The binder covers a patch of a bacterial GerMN domain-containing protein made up of an arginine-bearing helical stretch, a loop of mixed charge and the edge of a strand. All structures and binding outcomes here come from computer prediction, and none has been tested in the laboratory.

Target: MGAPPETVSVWFHRDGAPAAVERSVPGAGVEAALRALVRGPTGAERAAGYTSWFSDATRSVVRTVEVDSSRVTVDFDAELMTLAPGAGSSSGSGQLLESLDSTVLQFPWVRTAEYRMAGSCAEFWGWLQRECTVVRR

Starting antibody Fv: VH: EVQLVESGGGLVQPGKSLKLSCEASGFTIGNYEMHWVRQAPGRGLESVAYIGSEGDVIKYADAVKGRFTVSRDNAKNLLFLQMNILKSEDTAMYYCARLELEDQYWGQGTMVTVSS VL: DIQMTQSPSSLPASLGDRVTINCQASQDIGYDLNWYQQKPGKAPKLLIYYASLLLDGVPSRFSGSGSGRDSSFTISSLESEDIGSYYCQQDFNLLVTFGPGTKLEIK

Structure prediction before any mutation:
Amino acid sequence: MGAPPETVSVWFHRDGAPAAVERSVPGAGVEAALRALVRGPTGAERAAGYTSWFSDATRSVVRTVEVDSSRVTVDFDAELMTLAPGAGSSSGSGQLLESLDSTVLQFPWVRTAEYRMAGSCAEFWGWLQRECTVVRR
Amino acid sequence: EVQLVESGGGLVQPGKSLKLSCEASGFTIGNYEMHWVRQAPGRGLESVAYIGSEGDVIKYADAVKGRFTVSRDNAKNLLFLQMNILKSEDTAMYYCARLELEDQYWGQGTMVTVSS
Amino acid sequence: DIQMTQSPSSLPASLGDRVTINCQASQDIGYDLNWYQQKPGKAPKLLIYYASLLLDGVPSRFSGSGSGRDSSFTISSLESEDIGSYYCQQDFNLLVTFGPGTKLEIK
């Protein structure tokens, strides 16, 4: 994959509101953006007040990112539930989904996103105390 | 300017202990995960330890588990490596490093020699 | 731990040659692979991150490619200043790991 670098947004929070940072990534687009997201804010971004449920500890929690036409399916390692335990709360799950949805849907060609935990939609959404849902534009 | 300076290396006998220090300047260490990486003479690079920015997540290479302890004092901008039960195969240059994406800094290293 | 391998371990080459070093990971690491140059007596110097992104100030003759388990590093036209050892390194996991290195010699 010798594609030229691209600039993508990854969405964190700052002062309680969604906030994006830009990252240089290889030309893979949505997968590269998602893998950059799960690494969390850099040290410089943390110093500037960016926060996230993602961190250095979660950098390897994306198992697969599958693209089928306009559909993106992200499968997470179950360890994410242990590494970001507060994300399952009412307010925590809102912040998590804001980060995921904004990062995936920045790509205009993406119409739907599906999130799974160890292959299971019900496991991902059940962790967040919600029904299995397909995220739509 | 960002700098990392290791100290505390030296010649020690097998079975003894040594504590390495790393002083960070030009940045606040508490915002960054930190690493210890070593290199035996004539050999390749080997990661020794990882410590998260808050010190709550720690990982060790198998070769040093149970013998080495990494710690940090974020208020003083210091990183430490306590090395117990030293063996001849621990002989190496020890580097303190900040290895976050393109924004990387290495110290000059401190030499540890474990010999009878 | 993720095991990293490199080939070749030693690489004699002539000035102006195209040089390629290969790196393999024991599992899929996506793009989380870096390349370093190390001169004798010095700390490693990062050249490439995210498999293919060149650091500012690194000459354009250096390039990287690949993803998943297989990556490569290329010097398009070898210069005398390129002597040293080269390491691939994964940062997919918290505890990073390095390839065993490739010693590049000009002959």

Binder residues carry VH or VL, while unprefixed residues belong to the target. Numbering is sequential along each chain. Each trial is compared with the parent sequence, the best design up to that point.

What does VL D32N do in CDR-L1? Predicted binding is weaker. The aspartate forms a salt bridge with the helical residue R39, whereas asparagine offers only a hydrogen bond. Losing the charge seems costly in this parent sequence, which stays in place.

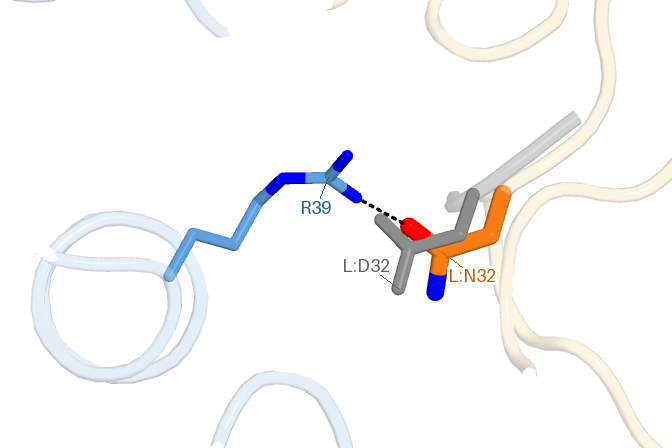
VL D32N beside R39, with the old side chain gray, the new one orange and target residues blue. In every panel, a dashed line is a polar contact in that particular model; the text counts only contacts that most of the models share.

How does the framework change VL Y49G fare? It weakens predicted binding and is dropped. The tyrosine only grazes S24, and glycine makes no lasting contact. VH L101 also loses its packing against R39, so removing the side chain may unsettle the neighboring loop.

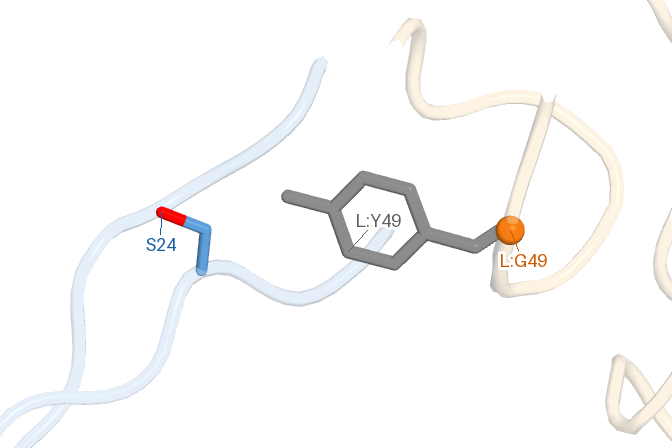
VL Y49G near the target's S24.

What happens with VH Y32R and VL L94D together? Predicted binding is far weaker, and both are discarded. In the parent sequence, VH Y32 rests against G43 and hydrogen-bonds to the A44 backbone, while VL L94 lies against D56, A57 and R59. The variant cannot be placed reliably. Arginine near R46 or aspartate near D56 could cause repulsion, but their effects cannot be separated.

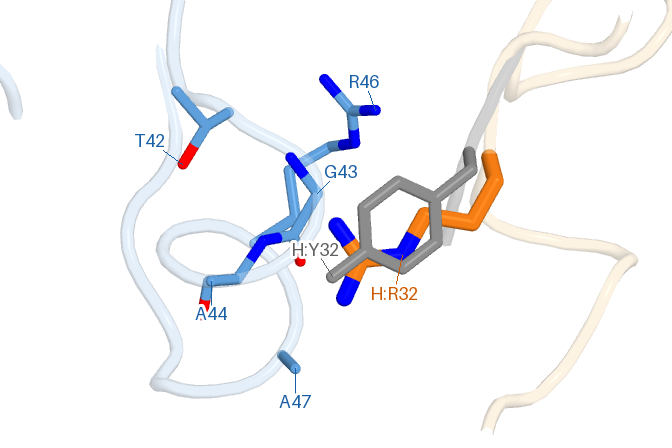
VH Y32R, overlaid on the parent's pose, with T42, G43, A44, R46 and A47.

What comes of pairing VH L101W with VL Y49L? Predicted binding is about the same, so neither is kept. Tryptophan retains the CDR-H3 leucine's contact with R39 and also reaches R23 and A36, while VL L49 loses the light touch on S24. VL Y31 and VL Y50 gain contacts around A32, but the VL D91 backbone bond to R39 disappears, as does VH N31's contact with A47. Gains and losses may cancel.

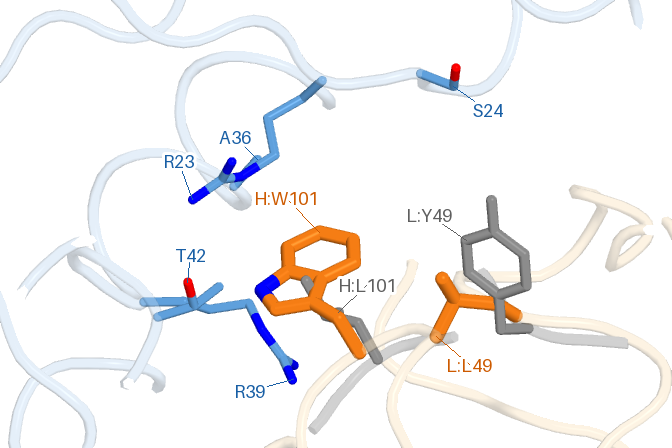
VH L101W and VL Y49L with R23, S24, A36, R39 and T42.

How about VH L101D with VL L53K? The pair makes predicted binding much weaker and is set aside. VH L101 normally lies against R39, and VL L53 covers P5, S24 and V25. No dependable pose emerges for the variant. Both changes put a charge where a leucine provides packing, which plausibly hurts, though either could be responsible.

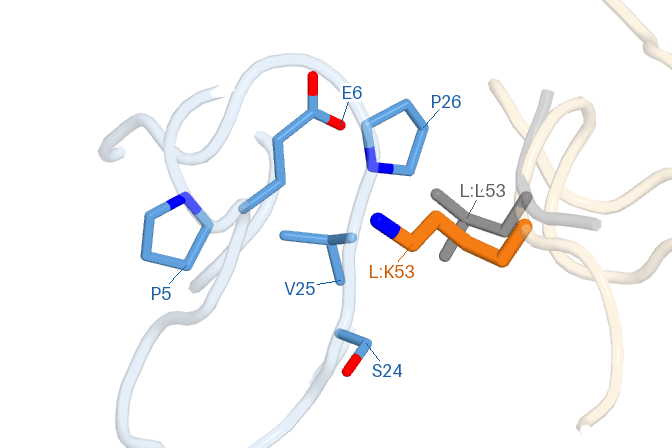
VL L53K with P5, E6, S24, V25 and P26.

What does VH G55R do in CDR-H2? Predicted binding is stronger, and the change enters the parent sequence. Neither glycine nor arginine contacts the target consistently. Nearby VH S53, however, gains side-chain and backbone hydrogen bonds to D56, while VH N31 lets go of A47. The benefit is probably indirect, perhaps through the shape or charge of the loop.

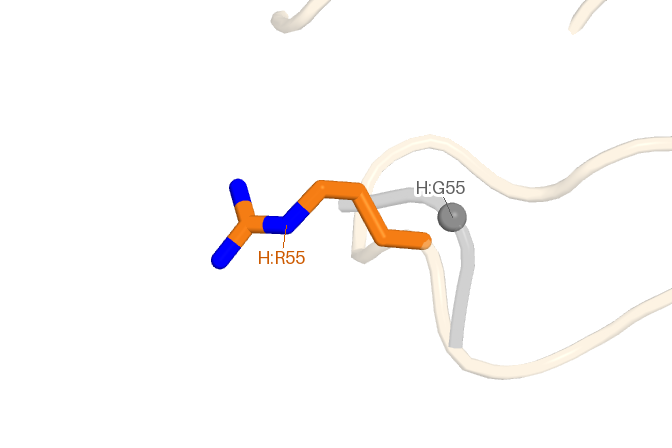
VH G55R, with no target residue close enough to be drawn.

What follows from VH S53D? Predicted binding becomes far weaker, so serine stays. Its hydrogen bonds connect the binder to both R46 and D56, and with aspartate the complex has no trustworthy arrangement. An acid might suit R46, but it cannot donate a hydrogen bond as the hydroxyl does, and it would probably repel D56.

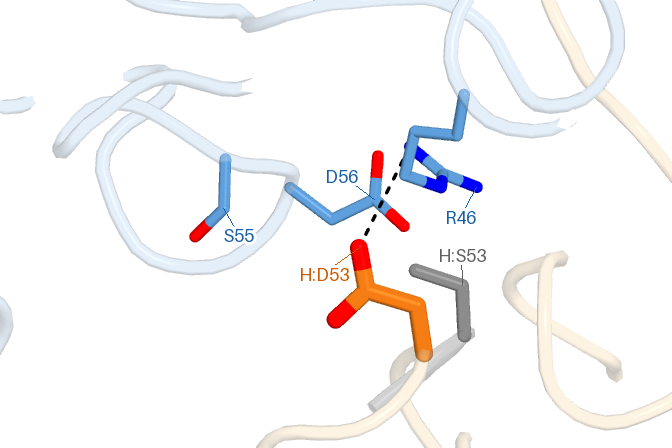
VH S53D with R46, S55 and D56.

How do VH N31D and VL Y49L behave together? They give much weaker predicted binding and are not retained. VH D31 keeps the backbone bond to R46 but loses contact with G43, and VL L49 no longer brushes S24. Elsewhere, R39 loses both its salt bridge with VL D32 and its packing with VH L101, and VH E33 draws away from D56. New contacts from CDR-L3 to R59 and S60 apparently cannot compensate. VL Y49L appeared earlier in a neutral pair, which casts suspicion on VH N31D without isolating it.

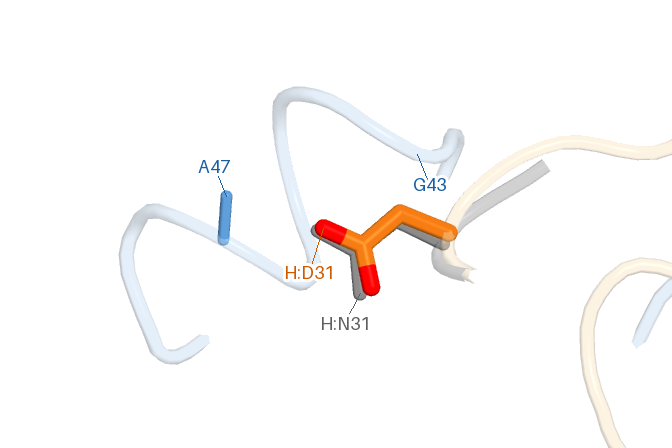
VH N31D with G43 and A47.

What is the effect of VL Y50T with VL L53Y in CDR-L2? Predicted binding is weaker, and the parent sequence stands. Threonine still reaches P26 but gives up V25. The new tyrosine keeps the leucine's contacts with P5 and S24 through P26, adding a hydrogen bond to the V25 backbone. Other binder residues gain contacts with A57, R59 and S60, yet VH L101 leaves R39. The lost packing may outweigh these additions.

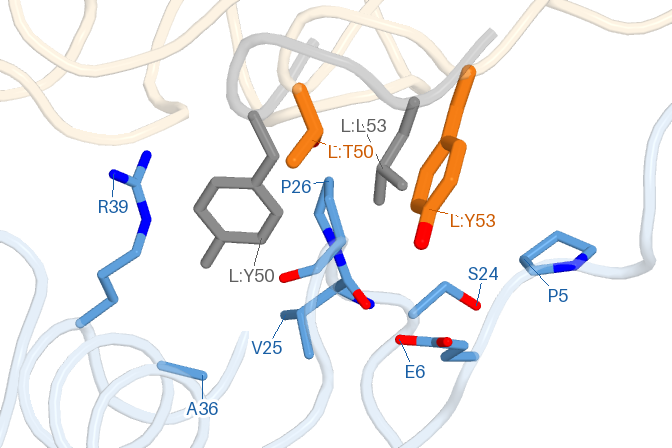
VL Y50T and VL L53Y with P5, S24, V25, P26 and R39 among the target residues.

What does VH E54L bring? Predicted binding is far weaker, so glutamate remains. It only skims S55, and leucine similarly skims S55 and D56, so the contacts do not explain the drop. One possibility is that negative charge matters this close to R46.

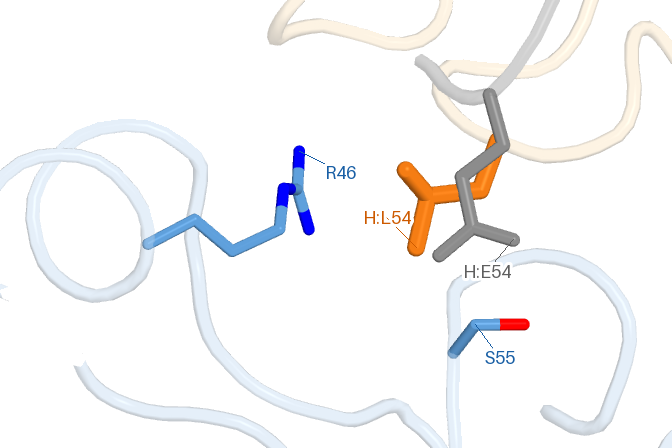
VH E54L with R46 and S55.

How does VL N93R fare in CDR-L3? It strengthens predicted binding and is carried forward. Asparagine hardly reaches R59 and S60, whereas the longer arginine lies against S60, hydrogen-bonds to it and forms a salt bridge with E79. VL D91 trades its backbone bond to R59 for a salt bridge, VL L94 shifts from A57 to R59, and VH E100 pairs with R46. Better charge pairing is a likely reason for the gain.

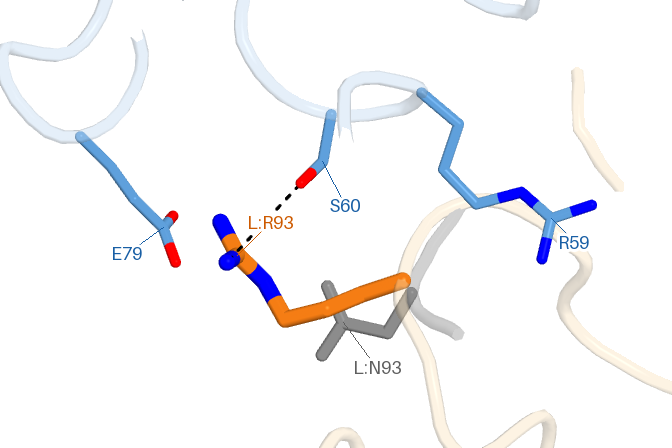
VL N93R with R59, S60 and E79.

What happens with VH G52S? Predicted binding is stronger, and serine joins the parent sequence. Glycine makes only glancing contact with D56, and serine just as lightly with D56 and A57. So small a difference explains little, although replacing a flexible glycine may steady CDR-H2.

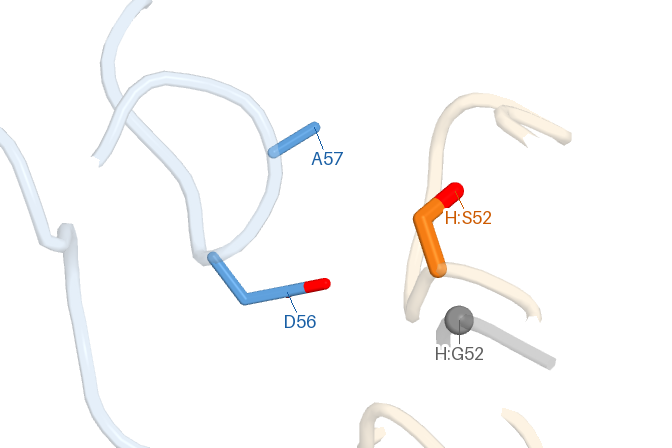
VH G52S with D56 and A57.

What does VH Y50H do? Predicted binding is essentially unchanged, and tyrosine is retained. Its hydrogen bond to D56 is lost, with the shorter histidine only brushing R59. VL D91 regains its backbone bond to R59, while VL R93 loses its hydrogen bond to S60. The tyrosine's bond therefore appears dispensable in this setting.

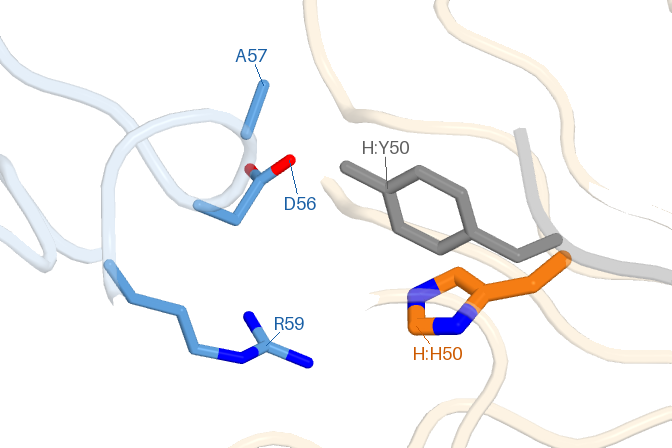
VH Y50H with D56, A57 and R59.

What comes of VH S52K together with VH S53T? Predicted binding is much weaker, and both serines stay. VH S52 sits close to D56 and A57, and VH S53 links R46 with D56, but the variant's position on the target is uncertain. Threonine keeps a hydroxyl and lysine could complement D56, so crowding is a plausible cause. Neither change can be blamed alone.

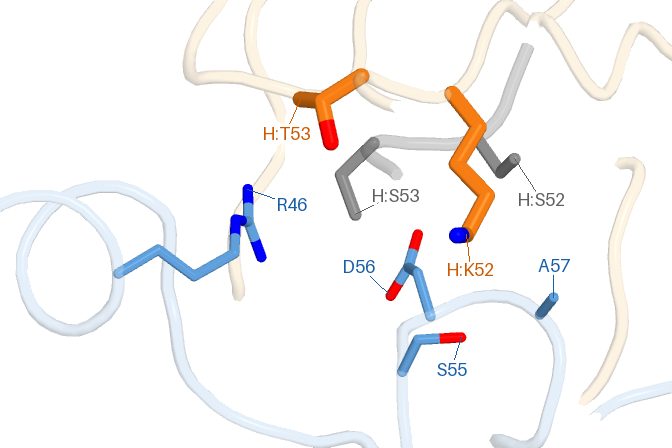
VH S52K and VH S53T with R46, S55, D56 and A57.

How does VH Y32L fare in CDR-H1? Weaker predicted binding results, and the change is left behind. Leucine lacks the hydroxyl that bonds to the A44 backbone, and it only grazes G43 and R46. R46 also loses its hydrogen bond with VH S53 and its packing with VH E54. The tyrosine seems to help seat the heavy chain against this helix.

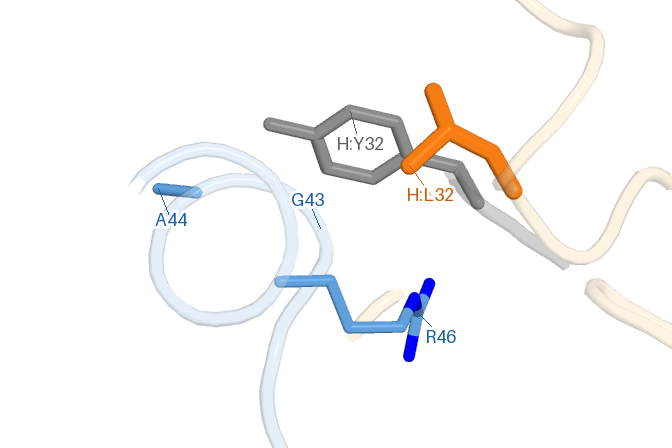
VH Y32L with G43, A44 and R46.

What does VL D32N do in the current parent sequence? Predicted binding stays about level, and aspartate is kept. The salt bridge to R39 again becomes a hydrogen bond. VH N31 regains A47, and VL D91 swaps its salt bridge with R59 for a backbone bond. Since the same change was unfavorable earlier, the value of this charge appears to depend on the rest of the interface.

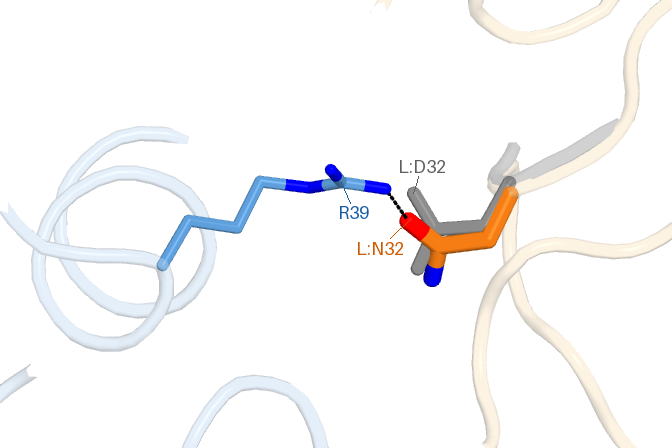
VL D32N with R39.

What do VL G30H and VL F92Y do together? Predicted binding is stronger, and both are adopted. Where glycine made no lasting contact, histidine lies against R35 and hydrogen-bonds to it. Tyrosine preserves the phenylalanine's contact with S60 and adds a hydrogen bond to the V62 backbone, though VL R93 loses its bond to S60. Either new attachment, or both, could account for the gain.

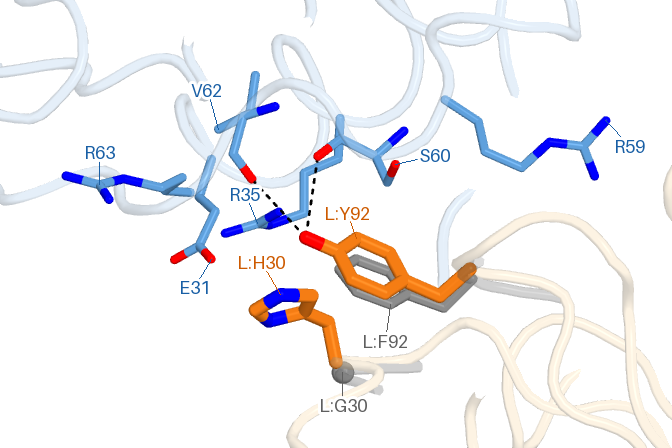
VL G30H and VL F92Y with E31, R35, R59, S60, V62 and R63.

The best design overall carries VH G52S, VH G55R, VL G30H, VL F92Y and VL N93R. Its predicted binding is far stronger than that of the starting Fv, and its interface is modelled with confidence.

Final Fv: VH: EVQLVESGGGLVQPGKSLKLSCEASGFTIGNYEMHWVRQAPGRGLESVAYISSERDVIKYADAVKGRFTVSRDNAKNLLFLQMNILKSEDTAMYYCARLELEDQYWGQGTMVTVSS VL: DIQMTQSPSSLPASLGDRVTINCQASQDIHYDLNWYQQKPGKAPKLLIYYASLLLDGVPSRFSGSGSGRDSSFTISSLESEDIGSYYCQQDYRLLVTFGPGTKLEIK

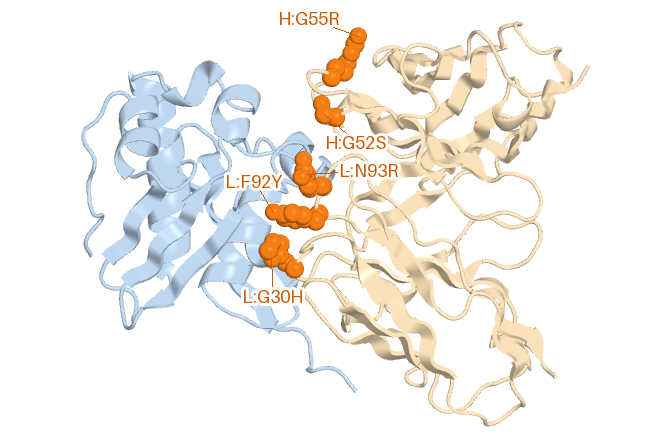
The whole final complex, with the target pale blue, the binder pale orange and side chains that differ from the start as orange spheres.

Against this target, the predictions favor acidic partners for its arginines. In the final model, VL D32 and VL D91 pair with R39, VH E33 and VL D91 with R59, and VH E54 with R46, although the VL D32 charge is not always needed. Around D56 they favor small polar residues at VH 52 and VH 53, supported from a distance by VH R55.

Tyrosine suits VH 32, where it reaches the target's backbone. Uncharged packing comes from VH L101 against R39, VL L94 against A57 and R59, and VL Y50 and VL L53 around V25 and P26. At the edge, the predictions favor arginine at VL 93 and the combination of VL H30 and VL Y92.

They argue against an acid at VH 53, leucine at VH 32 or VH 54, and glycine at VL 49. On the less certain evidence of paired changes, they also discourage bulk at VH 52 and VH 53, an acid at VH 31, and charges in place of the packing leucines.